The target is a Suppressor of fused-like domain-containing protein from Pseudomonadota.

Target sequence: MAEDQTENQAEGAEGRKAEVVSLSGSPIYRYDAAPEWEPVQGEICLEQISEHIEAHLGPIGSVFHELASDLVHIDVHFLPASENQPYVRLVTSGMSDLAMTVPEGSDAPRYLELIATLPADWRLDQESMKDERWYWPVRLLKMLARFPHKHRTWLGWGHTVANGDPPEPYADGTRLDTAILLPSVSVPDGFHRLRIDDDKEIQFLAVVPMYPEEREFKLRKGTDGLLDKFADLDDIIDPTRRNVAKKRFGLF

Starting minibinder: LFLFLKVNKDGEVDPDGPGDPKDKKELEAYKKLIKKILKILKENEDSDEERFIIPVSPKIMDDVDKDELKESIKLLEEILKEIEEKLKK

Structure prediction before any mutation:
Amino acid sequence: MAEDQTENQAEGAEGRKAEVVSLSGSPIYRYDAAPEWEPVQGEICLEQISEHIEAHLGPIGSVFHELASDLVHIDVHFLPASENQPYVRLVTSGMSDLAMTVPEGSDAPRYLELIATLPADWRLDQESMKDERWYWPVRLLKMLARFPHKHRTWLGWGHTVANGDPPEPYADGTRLDTAILLPSVSVPDGFHRLRIDDDKEIQFLAVVPMYPEEREFKLRKGTDGLLDKFADLDDIIDPTRRNVAKKRFGLF
Amino acid sequence: LFLFLKVNKDGEVDPDGPGDPKDKKELEAYKKLIKKILKILKENEDSDEERFIIPVSPKIMDDVDKDELKESIKLLEEILKEIEEKLKK
């Protein structure tokens, strides 16, 4: 049986829920409209998460900090590139302040945070953040971090979430329109999990944007097939990276 | 009383914890910050921009989508009211 979750799509204009089967036999679920604005809930772990980030990835440079939050308080911590970490990193906090709704009887992790890894020259300054060309990874992280709580569901390894219904590119200049959650291959081993206490451990998963053809390939061939094509890819986001689901052009 | 920011007695902003001002000096610093942010939000109510960035401090920023602007103002005004109530005690 496939280990990935059926594709969860962002809330569509009609906000309906349906059970659909992909060509590979995997169920596809769509969610109704999210509930209205709710007070912030959960148990704050921001200090422990910030310490974990800095211990493994280096100093936090700046924070995209929600002043007004729906249901969970989400921060995105910006880590500039350095000699030891030659990538820009975006790491969430607040997503794990509240347990996700996992299937009954499941051993699935209930506490999750997300990381996006970007090229060293990704712009993070306040002026650049006004431009969706540079902002869209922050928007994506905030949407994904809030998604399982607003829809009373969960996200985990191998899950995919499309950018809308129908899916739309994250920004001008890229065709990426879907995200898959995977373990980061670019972080130290000690980063993947943070133990809070005997009852709570936070997992960290990388957000890896995908092309429409890669999403369709996964729907048709399953997660194992897609991961085989990703075998040589890292989790560093490149808006123009090679599309592993397209046939080679050299058939001429 | 939440903005999820600590503001110390000197007005320095720290993103690593919830805002829970304990004394009058911290409450006044928090009030000043909220009023600054509210001014920015209200000045943009008639803007054509779909999104704008709030510079909270040199290291801390937020964005507000145009369609979320009124809800953000409402929430911050409620927090400001709570701070003002605490300052009267």
């Amino acid at each position: 049986m496939a280990e990935d979750q059926t594709e969860n799509q962002a809330e569509g204009a009609e906000g309906r829920k349906a059970e659909v089967v992909s060509l590979s036999g995997s169920p596809i679920y769509r969610y109704d409209a999210a509930p209205e604005w709710e007070p912030v809930q959960g148990e704050i772990c921001l200090e422990q998460i910030s310490e974990h980030i800095e211990a493994h990835l280096g100093p936090i440079g700046s924070v995209f900090h929600e002043l007004a939050s729906d249901l969970v308080h989400i921060d995105v911590h910006f880590l500039p590139a350095s000699e030891n970490q030659p990538y820009v990193r975006l790491v969430t906090s607040g997503m794990s302040d509240l347990a996700m709704t996992v299937p009954e009887g499941s051993d699935a992790p209930r506490y999750l945070e997300l990381i996006a890894t970007l090229p060293a020259d990704w712009r993070l300054d306040q002026e650049s953040m006004k431009d969706e060309r540079w902002y869209w990874p922050v928007r994506l992280l905030k949407m994904l971090a809030r998604f399982p709580h607003k829809h009373r569901t969960w996200l985990g390894w191998g899950h995919t979430v499309a950018n809308g219904d129908p899916p739309e590119p994250y920004a001008d200049g890229t065709r990426l329109d879907t995200a898959i959650l995977l373990p980061s291959v670019s972080v130290p081993d000690g980063f993947h999990r943070l133990r809070i206490d005997d009852d709570k451990e936070i997992q960290f998963l990388a957000v890896v944007p995908m092309y429409p053809e890669e999403r369709e390939f996964k729907l048709r061939k399953g997660t194992d097939g897609l991961l085989d094509k990703f075998a040589d890819l890292d989790d560093i986001i490149d808006p123009t990276r090679r599309n592993v689901a397209k046939k080679r052009f050299g058939l001429f | 009383l939440f903005l999820f920011l600590k503001v110390n007695k000197d007005g320095e902003v720290d993103p690593d914890g919830p805002g829970d001002p304990k004394d009058k000096k911290e409450l006044e610093a928090y009030k000043k910050l909220i009023k600054k942010i509210l001014k920015i939000l209200k000045e943009n109510e008639d803007s054509d921009e779909e999104r704008f960035i709030i510079p909270v401090s040199p290291k801390i920023m937020d964005d507000v989508d145009k369609d979320e602007l009124k809800e953000s103002i409402k929430l911050l005004e409620e927090i400001l009211k709570e701070i003002e109530e605490k300052l009267k005690k």

Every structure and outcome here comes from a prediction model's scoring of the interface, with nothing measured at the bench.

What does R51A do in the binder's third strand? Computed binding goes down. The arginine hydrogen-bonds to the backbone of target M129 and K130, rests against K130 and Y135, and forms a salt bridge with E132, despite the like charge of nearby R139. Alanine can do little of this, and the model no longer places the binder reliably.

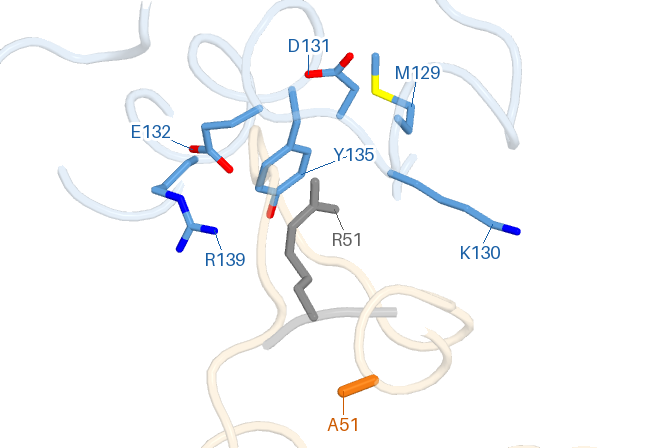
R51A, overlaid on the earlier pose near target M129, K130, E132 and Y135, with the old side chain gray, the new one orange and target residues blue. The close-ups each come from a single predicted structure, whose polar contacts are dashed; the description keeps to bonds found in a majority of the models.

How does I53W fare in the same strand? It is predicted to diminish binding. Isoleucine nestles against target F64, M129 and K130. Tryptophan may be too bulky there, though the variant's pose is too uncertain to tell.

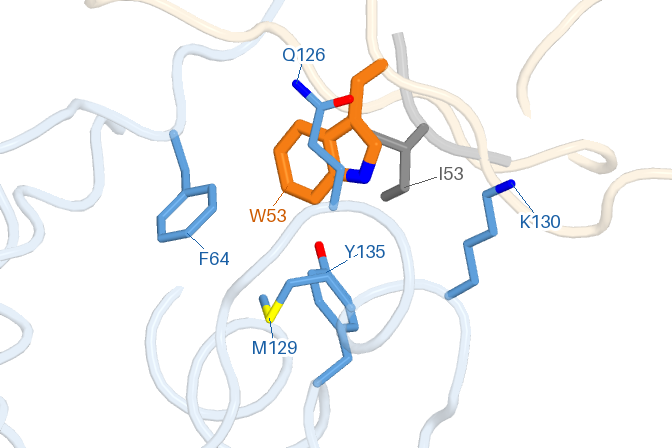
I53W beside target F64, M129 and K130.

What about P58Y, in a binder loop? This change is inferior by the score. Proline only grazes target Q126, so lost contacts hardly explain the uncertain pose that follows. Its ring restricts the backbone and may help shape the loop.

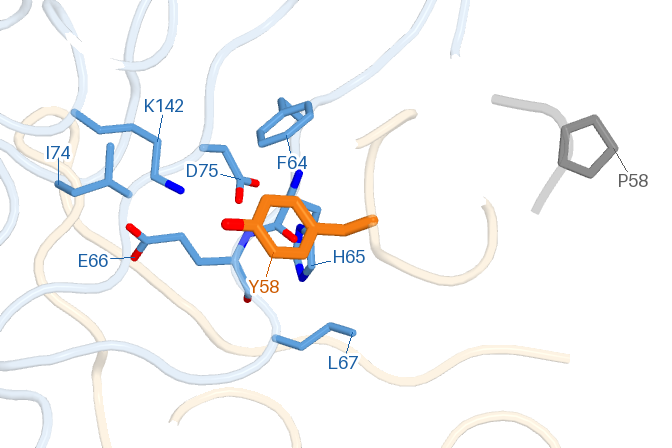
P58Y, overlaid on the earlier pose, with target F64, H65, E66 and L67.

What happens when the binder takes R51Q and I60F together? The pair is predicted to be harmful, leaving the binder's placement unresolved. Glutamine lacks arginine's reach and charge for target E132, while phenylalanine replaces an isoleucine that leans on target H65. Either change could be responsible.

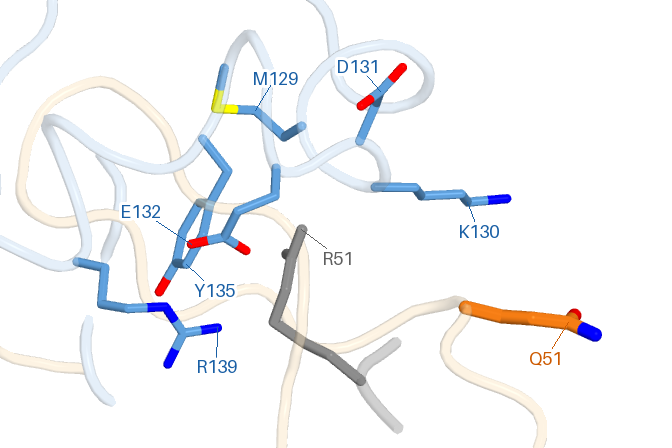
R51Q, overlaid on the earlier pose near target K130, E132 and Y135.

Where does M61I, in the binder's fourth strand, lead? Computed binding goes up sharply, and this design becomes the template, the best so far and the base for the next step. Like methionine, isoleucine makes backbone hydrogen bonds with target V63 and H65 and touches F64, though here it gives up Q126 and M129. Binder D63 gains a backbone bond to H65, while P55 and E68 reach target Q126 and W37. Isoleucine branches close to the backbone and favors strands, so it plausibly steadies the pairing between the chains.

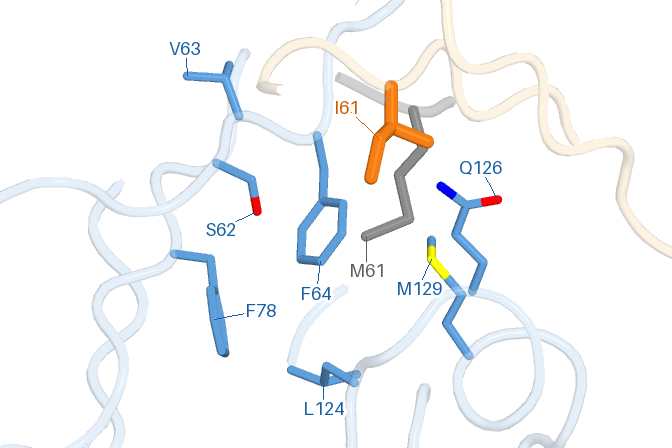
M61I beside target V63, F64, Q126 and M129.

And D63I, further along that strand? It is predicted to boost binding and joins the template. Aspartate offers a hydrogen bond to target Y135 and a salt bridge to K142. Isoleucine trades these for packing against F64 as well as Y135, keeping the backbone bond to H65. A nonpolar side chain probably suits these aromatic neighbors, and binder E68 takes over the bridge to K142.

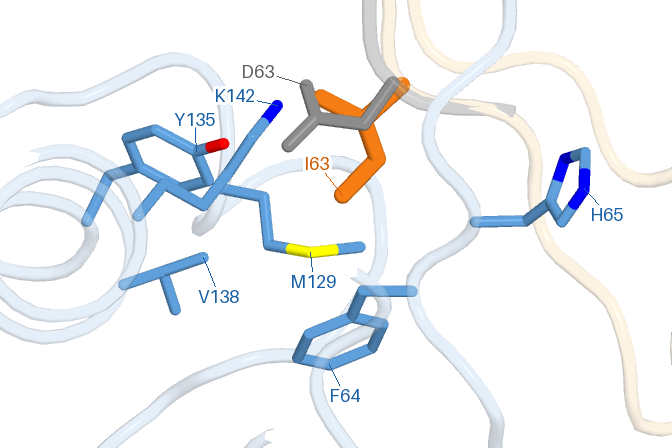
D63I among target F64, H65, Y135 and K142.

What comes of E71D in the binder's second helix? Computed binding goes down. Glutamate lies against target W37, whereas the shorter aspartate makes no lasting contact. Binder E68 also loses W37 and K142. Since the charge is unchanged, reach seems to matter.

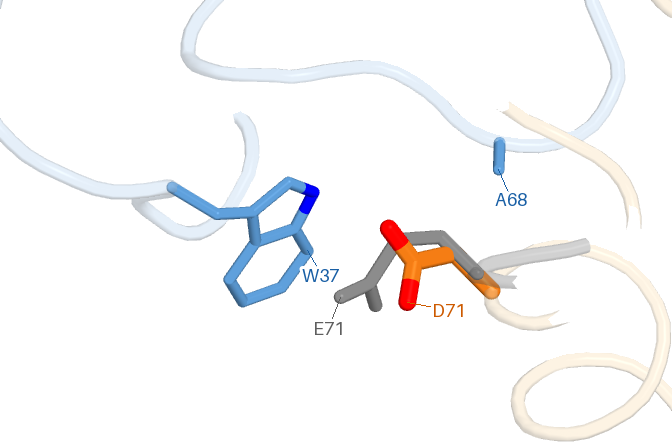
E71D near target W37 and A68.

How do the binder changes F4L and I60F work out together? They are far inferior by the score, with no dependable pose. In the template, loop residue F4 sits among target V40, I44 and H73, and I60 meets H65. Leucine may fill the first site less well, but this step cannot separate that from the added bulk at 60.

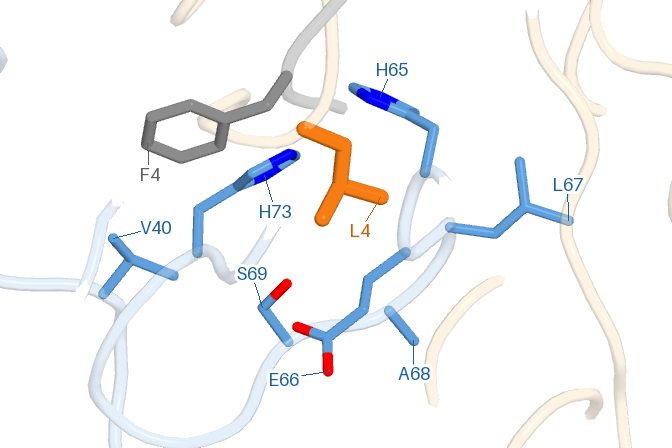
F4L near target V40, H65 and H73.

What if L5F in the binder's opening loop accompanies D65E in its fourth strand? The pair is predicted to diminish binding greatly. Position 5 still touches target H65, and position 65 still forms a salt bridge with target R139. Binder P15 loses target L46, but the contacts otherwise leave the drop unexplained.

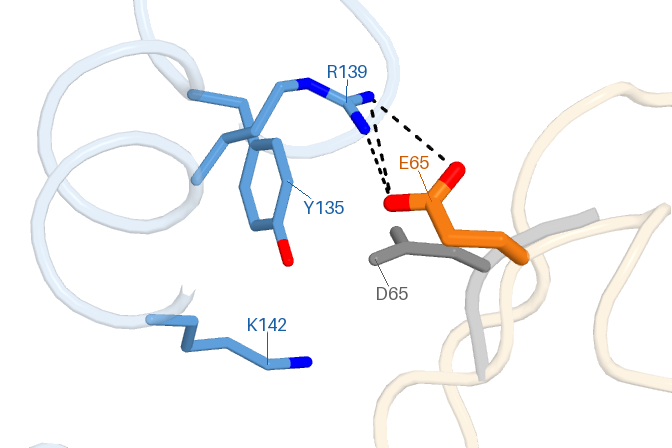
D65E beside target Y135, R139 and K142.

What is the effect of L5S with I60V in the binder? Computed binding falls steeply. Both side chains shrink: valine still meets target H65, but serine only brushes it. Binder F4 shifts from target V40 and I44 to L67, which binder L3 loses. Thinner nonpolar cover around H65 may unsettle the loop, though neither change is tested alone.

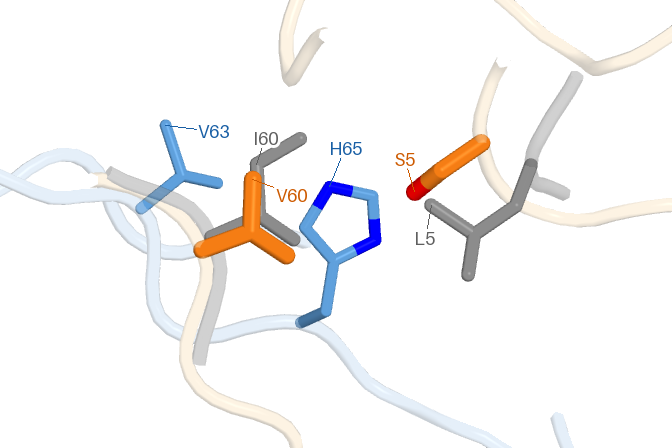
L5S and I60V beside target V63 and H65.

How does the binder respond to I61N? The change is predicted to be very harmful. Asparagine keeps the backbone bonds and the contact with target M129 that isoleucine makes in this template, but loses F64. Being polar and less inclined to form strands, it probably suits this greasy spot poorly.

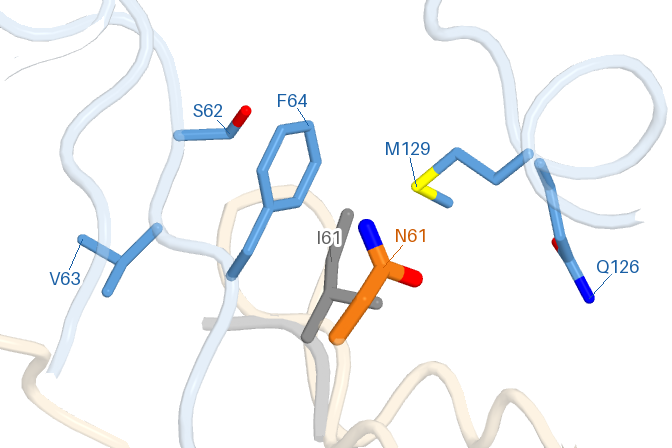
I61N near target V63, F64 and M129.

And I61Y at the same position? It is far inferior to the template by the score. Tyrosine keeps the backbone bonds and target F64, but touches Q126 in place of M129. Binder I53 also loses M129, and D62 its hydrogen bond to target H65. The large ring seems to disturb its neighbors' fit.

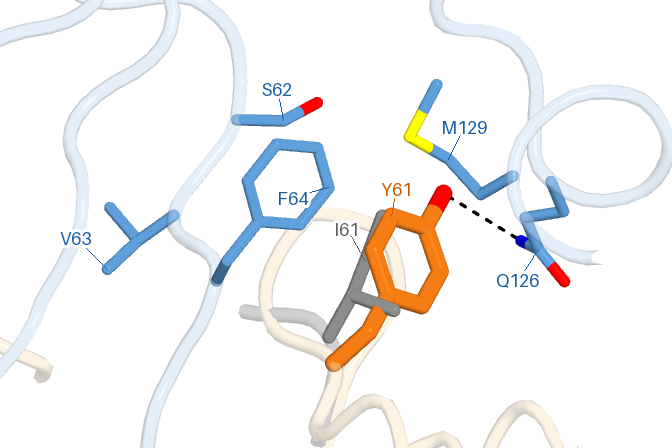
I61Y near target F64, Q126 and M129.

What follows from D16S in a binder loop, combined with I63L? The pair is predicted to be harmless but no real help, so the template stays. Serine removes a negative charge near target E47 and only skims I44 and L46. Leucine keeps F64, Y135 and the backbone bond to H65, and adds M129. Both changes may be tolerated, or their effects may cancel.

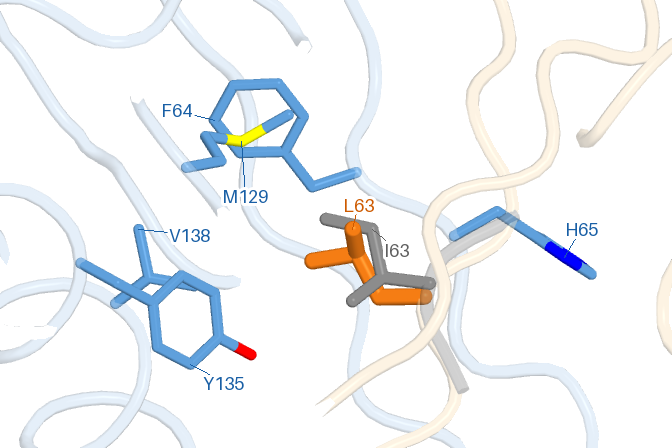
I63L among target F64, M129 and Y135.

What does D16Q do by itself? Computed binding stays about level, and the change is not kept. Glutamine removes the like charge beside target E47 and settles against L46 and E47, so that repulsion apparently costs little.

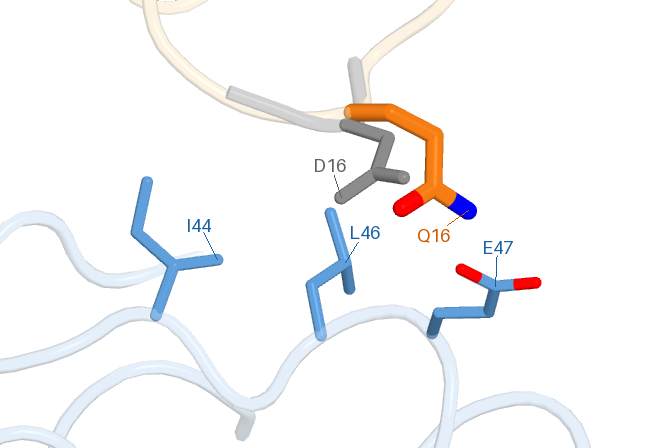
D16Q near target I44, L46 and E47.

How does L5F fare with G17P, both in binder loops? The pair is superior by the score, and both enter the template. Phenylalanine lies on target H65 as leucine does, while position 17 exchanges a faint contact with I44 for one with E47. The backbone bond to H65 passes from binder F4 to L3. Proline may stiffen its loop usefully, but neither change is isolated, and L5F also appears in the poorly scoring pair with D65E.

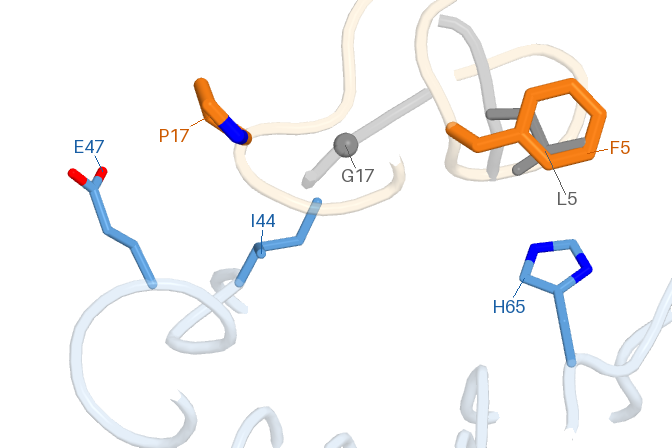
L5F and G17P with target I44, E47 and H65.

What happens when I61M restores the binder's original residue? Computed binding goes down a long way. Methionine keeps the backbone bonds and target F64 but loses M129. Binder I60 also loses target V63, and D65 a salt bridge with K142. This fits the idea that a compact, branched side chain holds the strand best.

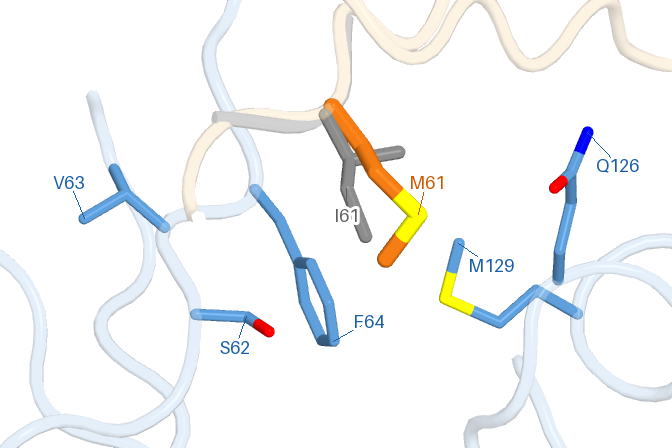
I61M beside target V63, F64 and M129.

What about I60F together with E68M in the binder's second helix? They are predicted to diminish binding severely. Phenylalanine keeps target V63 but loses H65, and binder L3 loses its hold on H65 and L67. Methionine keeps target W37, adds A68 and escapes the like charge of E66, but forfeits the salt bridge to K142. Either change could account for the fall.

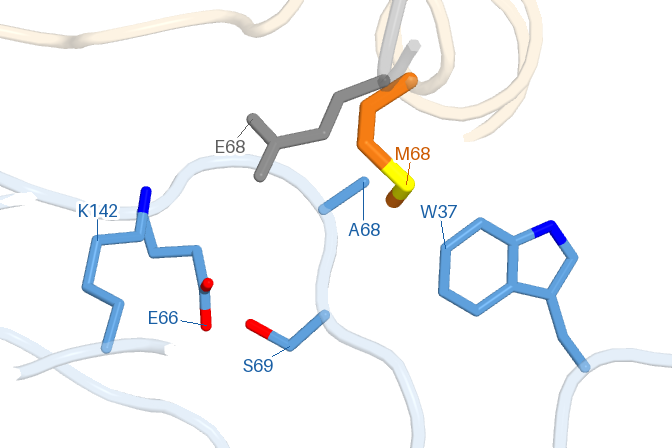
E68M near target W37, E66, A68 and K142.

The best design overall carries L5F, G17P, M61I and D63I. It is far superior to the start by the score, and its interface is predicted with confidence.

Final sequence: LFLFFKVNKDGEVDPDPPGDPKDKKELEAYKKLIKKILKILKENEDSDEERFIIPVSPKIIDIVDKDELKESIKLLEEILKEIEEKLKK

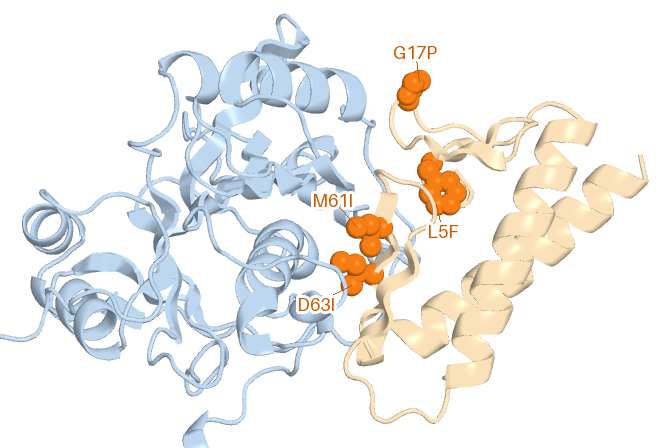
The final complex, with the target pale blue, the binder pale orange and the side chains that differ from the start as orange spheres.

The predictions favor a binder strand that pairs backbone to backbone with target V63 and H65 and lays nonpolar side chains against F64, M129 and Y135. Isoleucine is preferred at binder position 61, ahead of methionine, asparagine and tyrosine. At 63 it beats aspartate, and leucine looks tolerable. Beside this core, they favor arginine at 51 for target E132 and the nearby backbone, isoleucine at 53, and a full-length glutamate at 71 to reach target W37.

With less certainty, since these positions change only in pairs, the predictions support keeping binder F4 against target V40, I44 and H73, a large nonpolar residue at 5 and isoleucine at 60 over target H65, and D65 and E68 facing target K142. Proline at 17 belongs to a favorable pair, and position 16 appears forgiving. They argue against shortening 51 or 71 and against the large aromatics tried at 53, 58 and 61, and every design with phenylalanine at 60 scores worse.